Reshaping a nanobody against a ProQ/FINO family protein

The surface this nanobody covered was mostly helical, with a short loop at one side, and it mixed exposed hydrophobic side chains with charges of both signs. It belongs to a ProQ/FINO family protein from Thiothrix, possibly a single domain of it.

The target sequence: MNGFNVWLNFQPLALGIDKDLFKLVNDEQFPGGSKKVVQKVLKMHTRHGRYLAALVQGGERYQLEGVINGVVSEPERLWAAEKIKARQ

The starting nanobody: QVQLQESGGGLVQAGGSLRLSCAASGSISSYEFMTWYRQAPGKQREWVATMDYFGGTGYASSVEGRFTLSRDNAKNTVYLQMNSLKPEDTAVYYCNLVDRYGSYWGQGTQVTVSS

The two are predicted to dock like this:
Amino acid sequence: MNGFNVWLNFQPLALGIDKDLFKLVNDEQFPGGSKKVVQKVLKMHTRHGRYLAALVQGGERYQLEGVINGVVSEPERLWAAEKIKARQ
Amino acid sequence: QVQLQESGGGLVQAGGSLRLSCAASGSISSYEFMTWYRQAPGKQREWVATMDYFGGTGYASSVEGRFTLSRDNAKNTVYLQMNSLKPEDTAVYYCNLVDRYGSYWGQGTQVTVSS
Repeated sequence: MNGFNVWLNFQPLALGIDKDLFKLVNDEQFPGGSKKVVQKVLKMHTRHGRYLAALVQGGERYQLEGVINGVVSEPERLWAAEKIKARQ
Repeated sequence: QVQLQESGGGLVQAGGSLRLSCAASGSISSYEFMTWYRQAPGKQREWVATMDYFGGTGYASSVEGRFTLSRDNAKNTVYLQMNSLKPEDTAVYYCNLVDRYGSYWGQGTQVTVSS
């Protein structure tokens, strides 16, 4: 996680990124890492205020390596705005 | 391939309740977002509510407090509980599921709220 600018800068992540994270954790960095750990880390990251704000702004979605893969849709942007509001 | 089927629409009096279902066939355990939209005659399609992969919900201001999203992973089904219905809620309601491979839509279910 820490080696990727997309992650460190809280840029919108490509859909299905949990599968890419699971592969990375098990193959390269944390042998024996569990799906639950990846899901917990991803949930924490995607609920961070900086991430929600990035979704509200919209724009491209990125794979961990920085390749553009998708866009933030209007429902996702509106969902994020509601999550920010609920935290106030 | 994922197929979605909405159900639970119908005719109801103002103040009443309906529960819409969106049942998916195929492998939906990995969907990223599930959204309900609605479209009344002559109007643009309107966002109603969205649930993300982790179960977080968001609602349009016009329905917040009256509508509740939930899901049953064992049945591969997402629900929209609609309470305190108003005539302005009359529309065809569509479910939309998005995963890493694409966006999937149901055929819609009619909700008619009489005054």

Every structure and every verdict on binding here came from computation, not from experiment. Residues are numbered sequentially along each chain, without an antibody scheme. A script chose the swaps, always in the binder, and applied them to the best design so far, which I'll call the parent.

1. We began with E32Y in CDR1 and G56D in CDR2. Glu32 had touched target Leu15 and hydrogen-bonded to the Gly16 backbone, close to the like-charged Asp18; Gly56 had made a backbone hydrogen bond to target Trp79. Predicted binding went up, and this became the parent. Tyr32 lay against that Leu15, Gly16 and Asp18, hydrogen-bonding to the last, while Asp56 kept the backbone bond and added a salt bridge to target Arg47. Relieved repulsion and a new charge pair could both have helped.

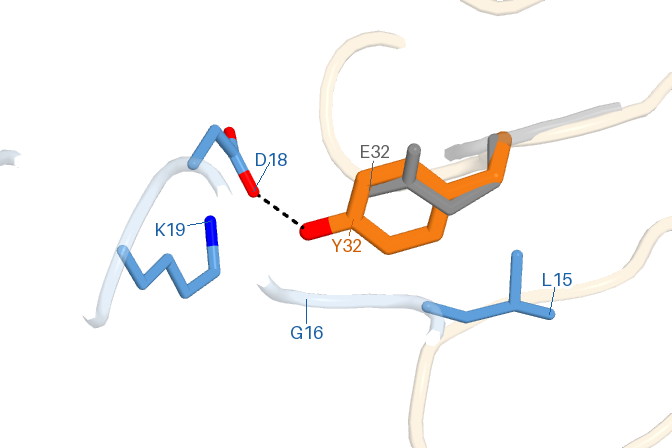
E32Y beside target Leu15, Gly16, Asp18 and Lys19, with the old side chain gray, the new one orange and target residues blue. Only one of the repeated predictions is pictured each time, with dashes for its possible hydrogen bonds; a bond that most other predictions lack is treated as absent in the text.

2. Next came Y32N and F33S. Tyr32 had covered the target's Leu15 to Asp18 stretch, and Phe33 had rested on target Leu15 and Glu76. The modeled interaction lost a great deal of strength against the parent. Asn32 found no lasting contact and Ser33 only grazed Glu76. Small polar side chains probably couldn't replace the rings' surface.

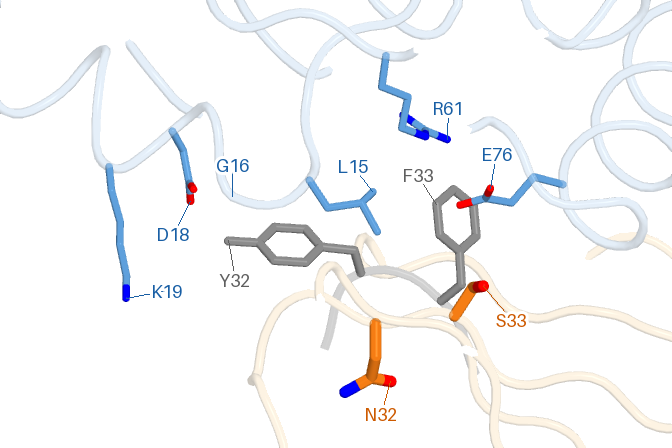
Y32N and F33S with target Leu15, Gly16, Asp18 and Glu76.

3. T57F changed a CDR2 residue whose backbone hydrogen-bonded to target Lys83. With this swap, predicted binding weakened. Phe57 kept that bond and added nothing, so the contacts don't explain the loss.

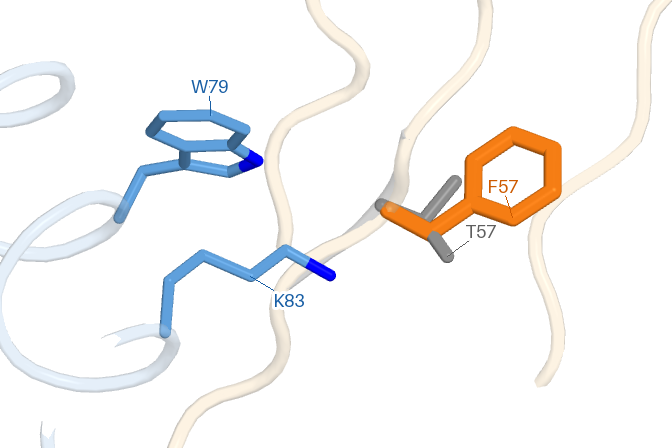
T57F near target Trp79 and Lys83.

4. Y32E and F54Y came together. Tyr32 had bonded to target Asp18, and Phe54, in CDR2, had leaned on target Gln39, Leu42 and Lys43. The modeled complex suggested essentially unchanged binding, and the parent stayed. Glu32 was back at the target's Gly16 backbone and near Asp18, while Tyr54 hydrogen-bonded to Gln39. A loss and a gain may have cancelled.

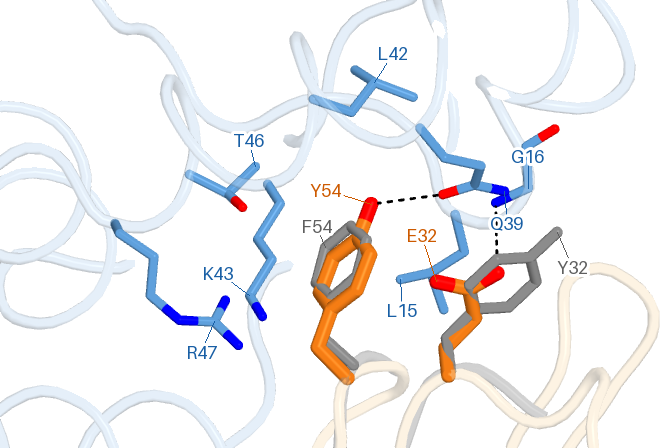
Y32E and F54Y with target Leu15, Gly16, Gln39 and Lys43.

5. D52E and F54W enlarged two CDR2 residues. Asp52 had formed a salt bridge with target Arg47 and touched Trp79; Phe54 had sat on the Gln39 helix. This design's predicted binding was weaker than the parent's. Glu52 lost the bridge despite keeping the charge, suggesting that length mattered. Trp54 reached target Thr46 but left Gln39, so either swap could have been responsible.

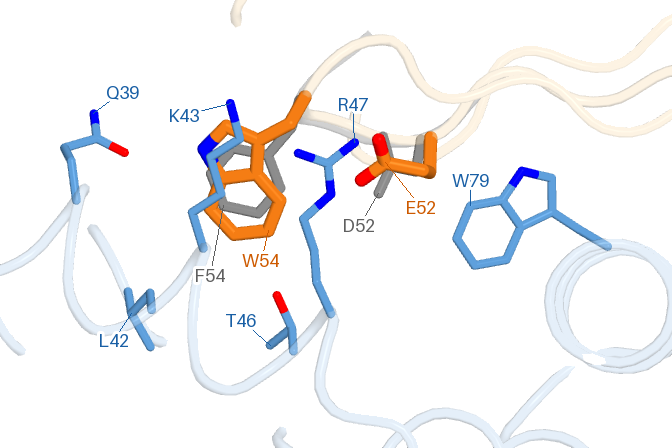
D52E and F54W with target Gln39, Thr46, Arg47 and Trp79.

6. R100M, in CDR3, replaced an arginine that lay on target Leu15 and Gly16 and paired with Asp20. The predicted consequence was preserved binding, and the parent stayed. Met100 covered the same loop and reached target Lys19. The salt bridge seemed dispensable, perhaps because water competes well for exposed charges.

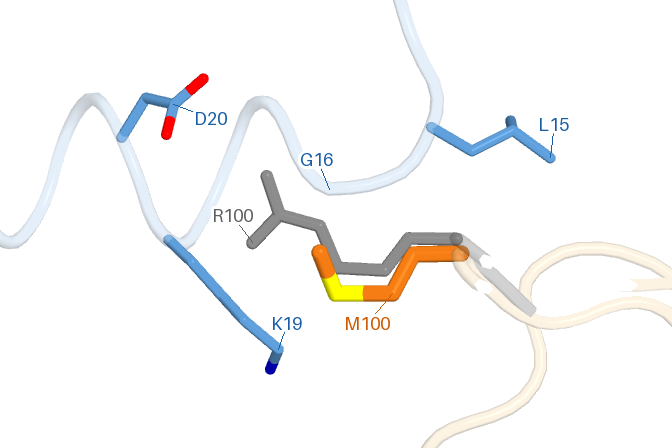
R100M with target Leu15, Gly16, Lys19 and Asp20.

7. D52T and Y53F altered Asp52, partner of target Arg47, and Tyr53, which had hydrogen-bonded to target Asp18 and Gln39. Predicted binding went down sharply. Thr52 touched only the target's Trp79, and Phe53, without a hydroxyl, hardly met its former partners. Losing these polar anchors together was the likely cause.

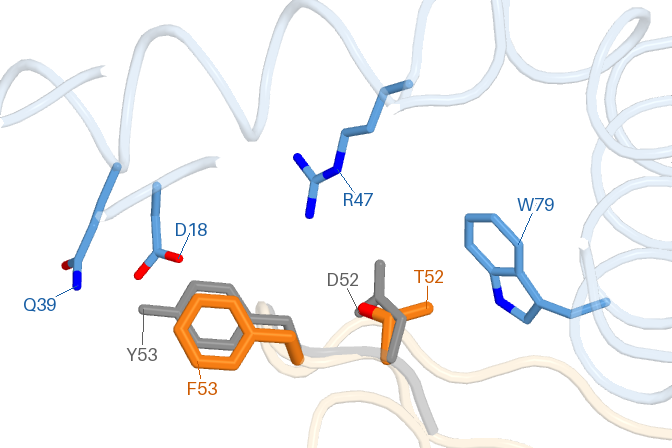
D52T and Y53F with target Asp18, Gln39, Arg47 and Trp79.

8. F54Y then came alone, at the ring resting on target Gln39, Leu42 and Lys43. The modeled interaction gained strength, giving us a new parent. Tyr54 hydrogen-bonded to both the side chain and backbone of Gln39, although binder Tyr53 lost its bond to target Asp18. The hydroxyl apparently added polar contacts to a ring that already fitted, supporting the idea that Y32E had offset it in design 4.

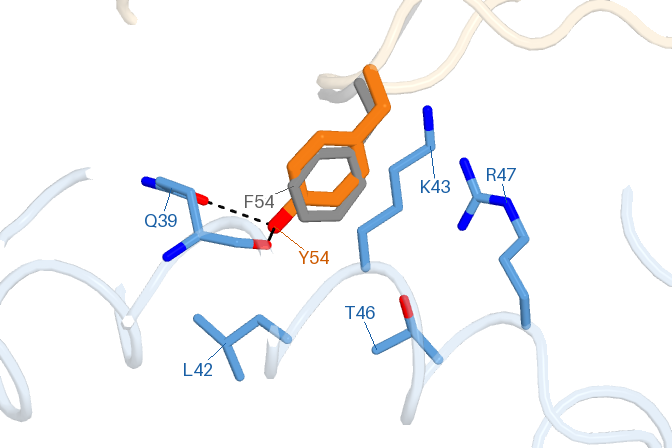
F54Y with target Gln39, Leu42 and Lys43.

9. D52M came with D99Y in CDR3. Asp52 had paired with target Arg47, whereas Asp99 had only brushed target Leu15. With these swaps, predicted binding weakened greatly. Met52 still touched target Trp79 but couldn't form the bridge, and binder Tyr54 lost its bonds to Gln39. Tyr99 remained marginal, so I'd suspect position 52, though it wasn't isolated.

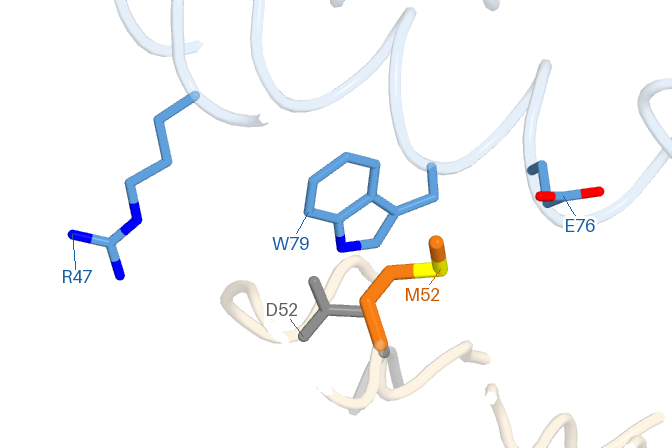
D52M with target Arg47, Glu76 and Trp79.

10. F33W was combined with R100M. Phe33 had touched target Leu15 and Glu76; Arg100 had met target Gly16, Lys19 and Asp20. The model suggested tighter binding, and both swaps were carried forward. Trp33 spanned the target's Leu15, Glu76 and Trp79, and Met100 lay on its Leu15, Gly16 and Lys19. Since R100M alone had been neutral in an earlier parent, the broader ring was the likelier contributor.

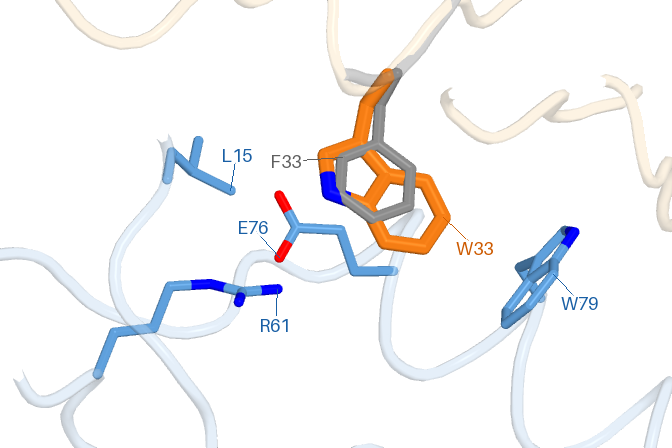
F33W with target Leu15, Glu76 and Trp79.

11. T35I and G58P changed Thr35, which sat against target Pro75, and CDR2's Gly58, which skimmed target Trp79 and Glu82. Predicted binding was far weaker than the parent's. The model couldn't place this nanobody reliably, leaving no contacts to interpret. Proline might have strained the backbone, or isoleucine crowded the interface.

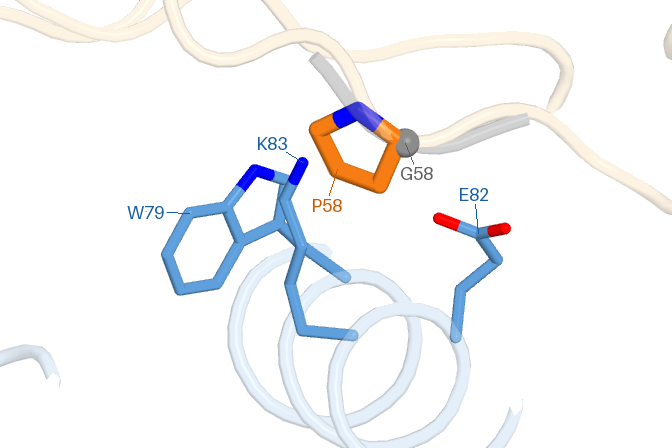
G58P, laid onto the parent's pose, near target Trp79, Glu82 and Lys83.

12. Y32F removed just the hydroxyl from the ring that covered the target's Leu15 and Gly16 and bonded to Asp18. The predicted consequence was much weakened binding. Phe32 held no stable contact, and binder Tyr53 and Tyr54 no longer packed against target Gln39. The hydrogen bond had probably kept the ring seated.

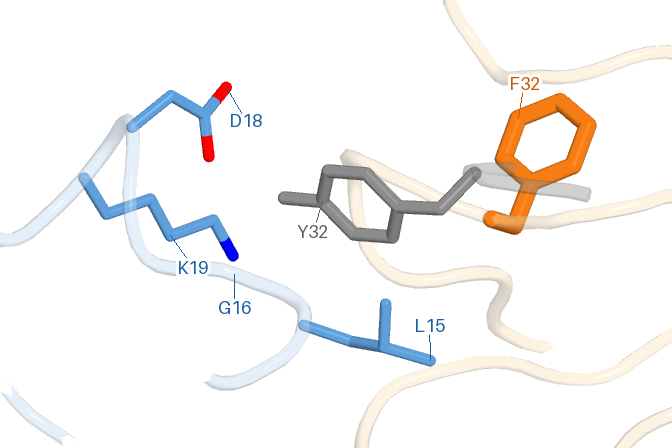
Y32F with target Leu15, Gly16 and Asp18.

13. Y59K changed a CDR2 residue that scarcely reached target Glu82. Predicted binding stayed put, and so did the parent. Lys59 was equally remote, presumably too far away for its opposite charge to help.

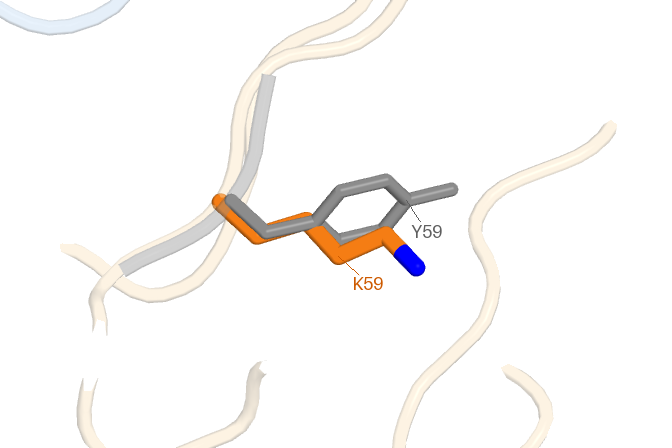
Y59K, with no target residue close enough to be drawn.

14. Y54R came with Y59N. Tyr54 had bonded to target Gln39 and rested on Leu42 and Lys43; Tyr59 had been peripheral. The modeled interaction lost much of its strength. Arg54 bonded to target Thr46 but abandoned Gln39 and brought its positive charge close to Arg47. With Asn59 still peripheral, the arginine was the more plausible cause.

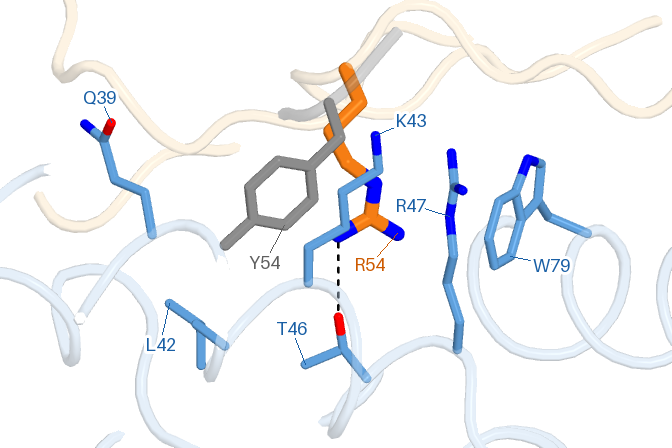
Y54R with target Gln39, Lys43, Thr46 and Arg47.

15. Y32W and G58P changed the tyrosine bonded to target Asp18 and the glycine at the fringe of target Trp79 and Glu82. With this pair, predicted binding weakened severely. No dependable pose emerged, as in the earlier design containing Pro58, though either swap could have been at fault.

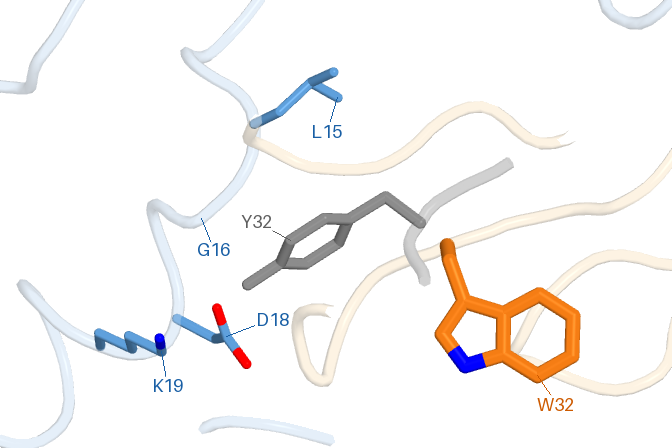
Y32W with target Leu15, Gly16 and Asp18.

16. Y32W by itself again replaced the ring lying on target Leu15, Gly16 and Asp18. The model suggested much looser binding. Trp32 never settled on the target, and binder Trp33 lost target Leu15. An indole can donate a hydrogen bond, but its shape probably didn't suit this loop. So this swap was damaging even without the proline.

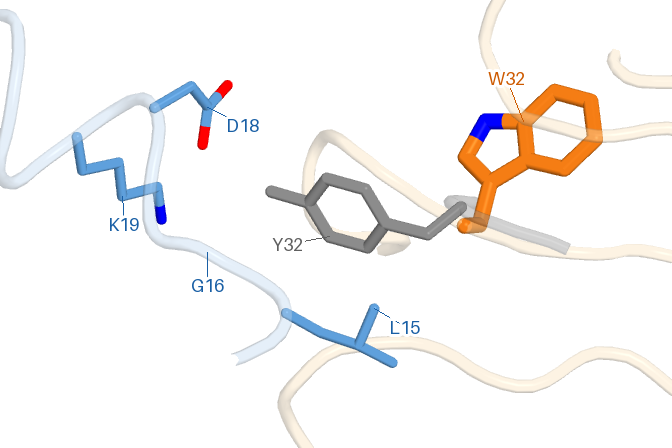
Y32W alone, beside target Leu15, Gly16, Asp18 and Lys19.

17. W33K and D56L replaced the ring spanning target Leu15, Glu76 and Trp79 and the aspartate paired with target Arg47. Predicted binding fell far below the parent's. There was no trustworthy pose, so I can only infer that losing both a broad ring and a charge pair was too costly.

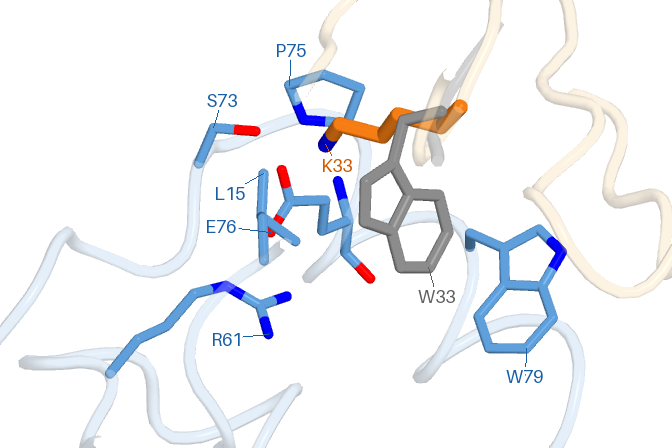
W33K, laid onto the parent's pose, with target Leu15, Glu76 and Trp79.

18. W33F and D56G returned those same positions, facing target Leu15 and Arg47 respectively, to their starting residues. The predicted consequence was greatly weakened binding. The pose shifted: Phe33 missed Leu15, Gly56 kept only its backbone bond to target Trp79, and binder Tyr32 let go of target Gly16 and Asp18. These contacts appeared to support one another.

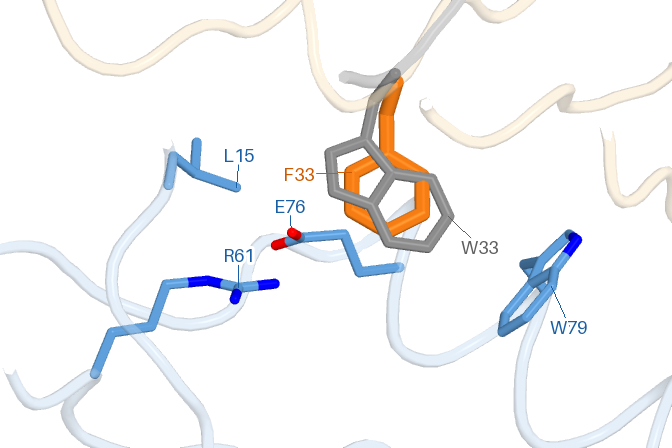
W33F with target Leu15, Glu76 and Trp79.

The best overall was design 10, carrying E32Y, F33W, F54Y, G56D and R100M. It was predicted to bind far better than the start, with a confidently modeled interface.

Its sequence: QVQLQESGGGLVQAGGSLRLSCAASGSISSYYWMTWYRQAPGKQREWVATMDYYGDTGYASSVEGRFTLSRDNAKNTVYLQMNSLKPEDTAVYYCNLVDMYGSYWGQGTQVTVSS

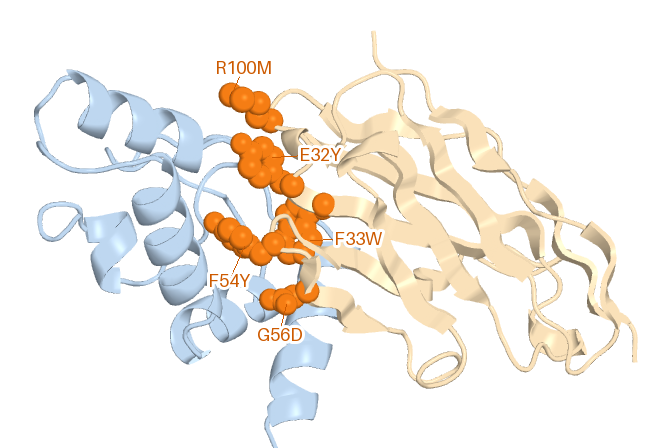
The whole final complex, with the target pale blue, the binder pale orange and side chains that differ from the start as orange spheres.

So what did this target want? At its Leu15 to Asp18 stretch, the predictions favored tyrosine at binder position 32, offering both a ring and a hydroxyl, beside tryptophan at 33 reaching across to target Trp79. At target Arg47 they favored short acids at 52 and 56, though those positions were only changed alongside others. At target Gln39 they favored tyrosine at 54, next to the original Tyr53. Binder Thr35, Tyr37, Trp47 and Thr50 covered the target's Pro75 to Trp79 patch, but were little tested. Position 100 accepted arginine or methionine, and 59 tolerated lysine.

The predictions argued against phenylalanine or tryptophan at 32, phenylalanine at 57 and, less certainly because the swaps were paired, small or charged residues at 33, a positive charge at 54 and proline at 58. Above all, they favored rings that fitted the surface, with polar groups placed to meet a specific partner.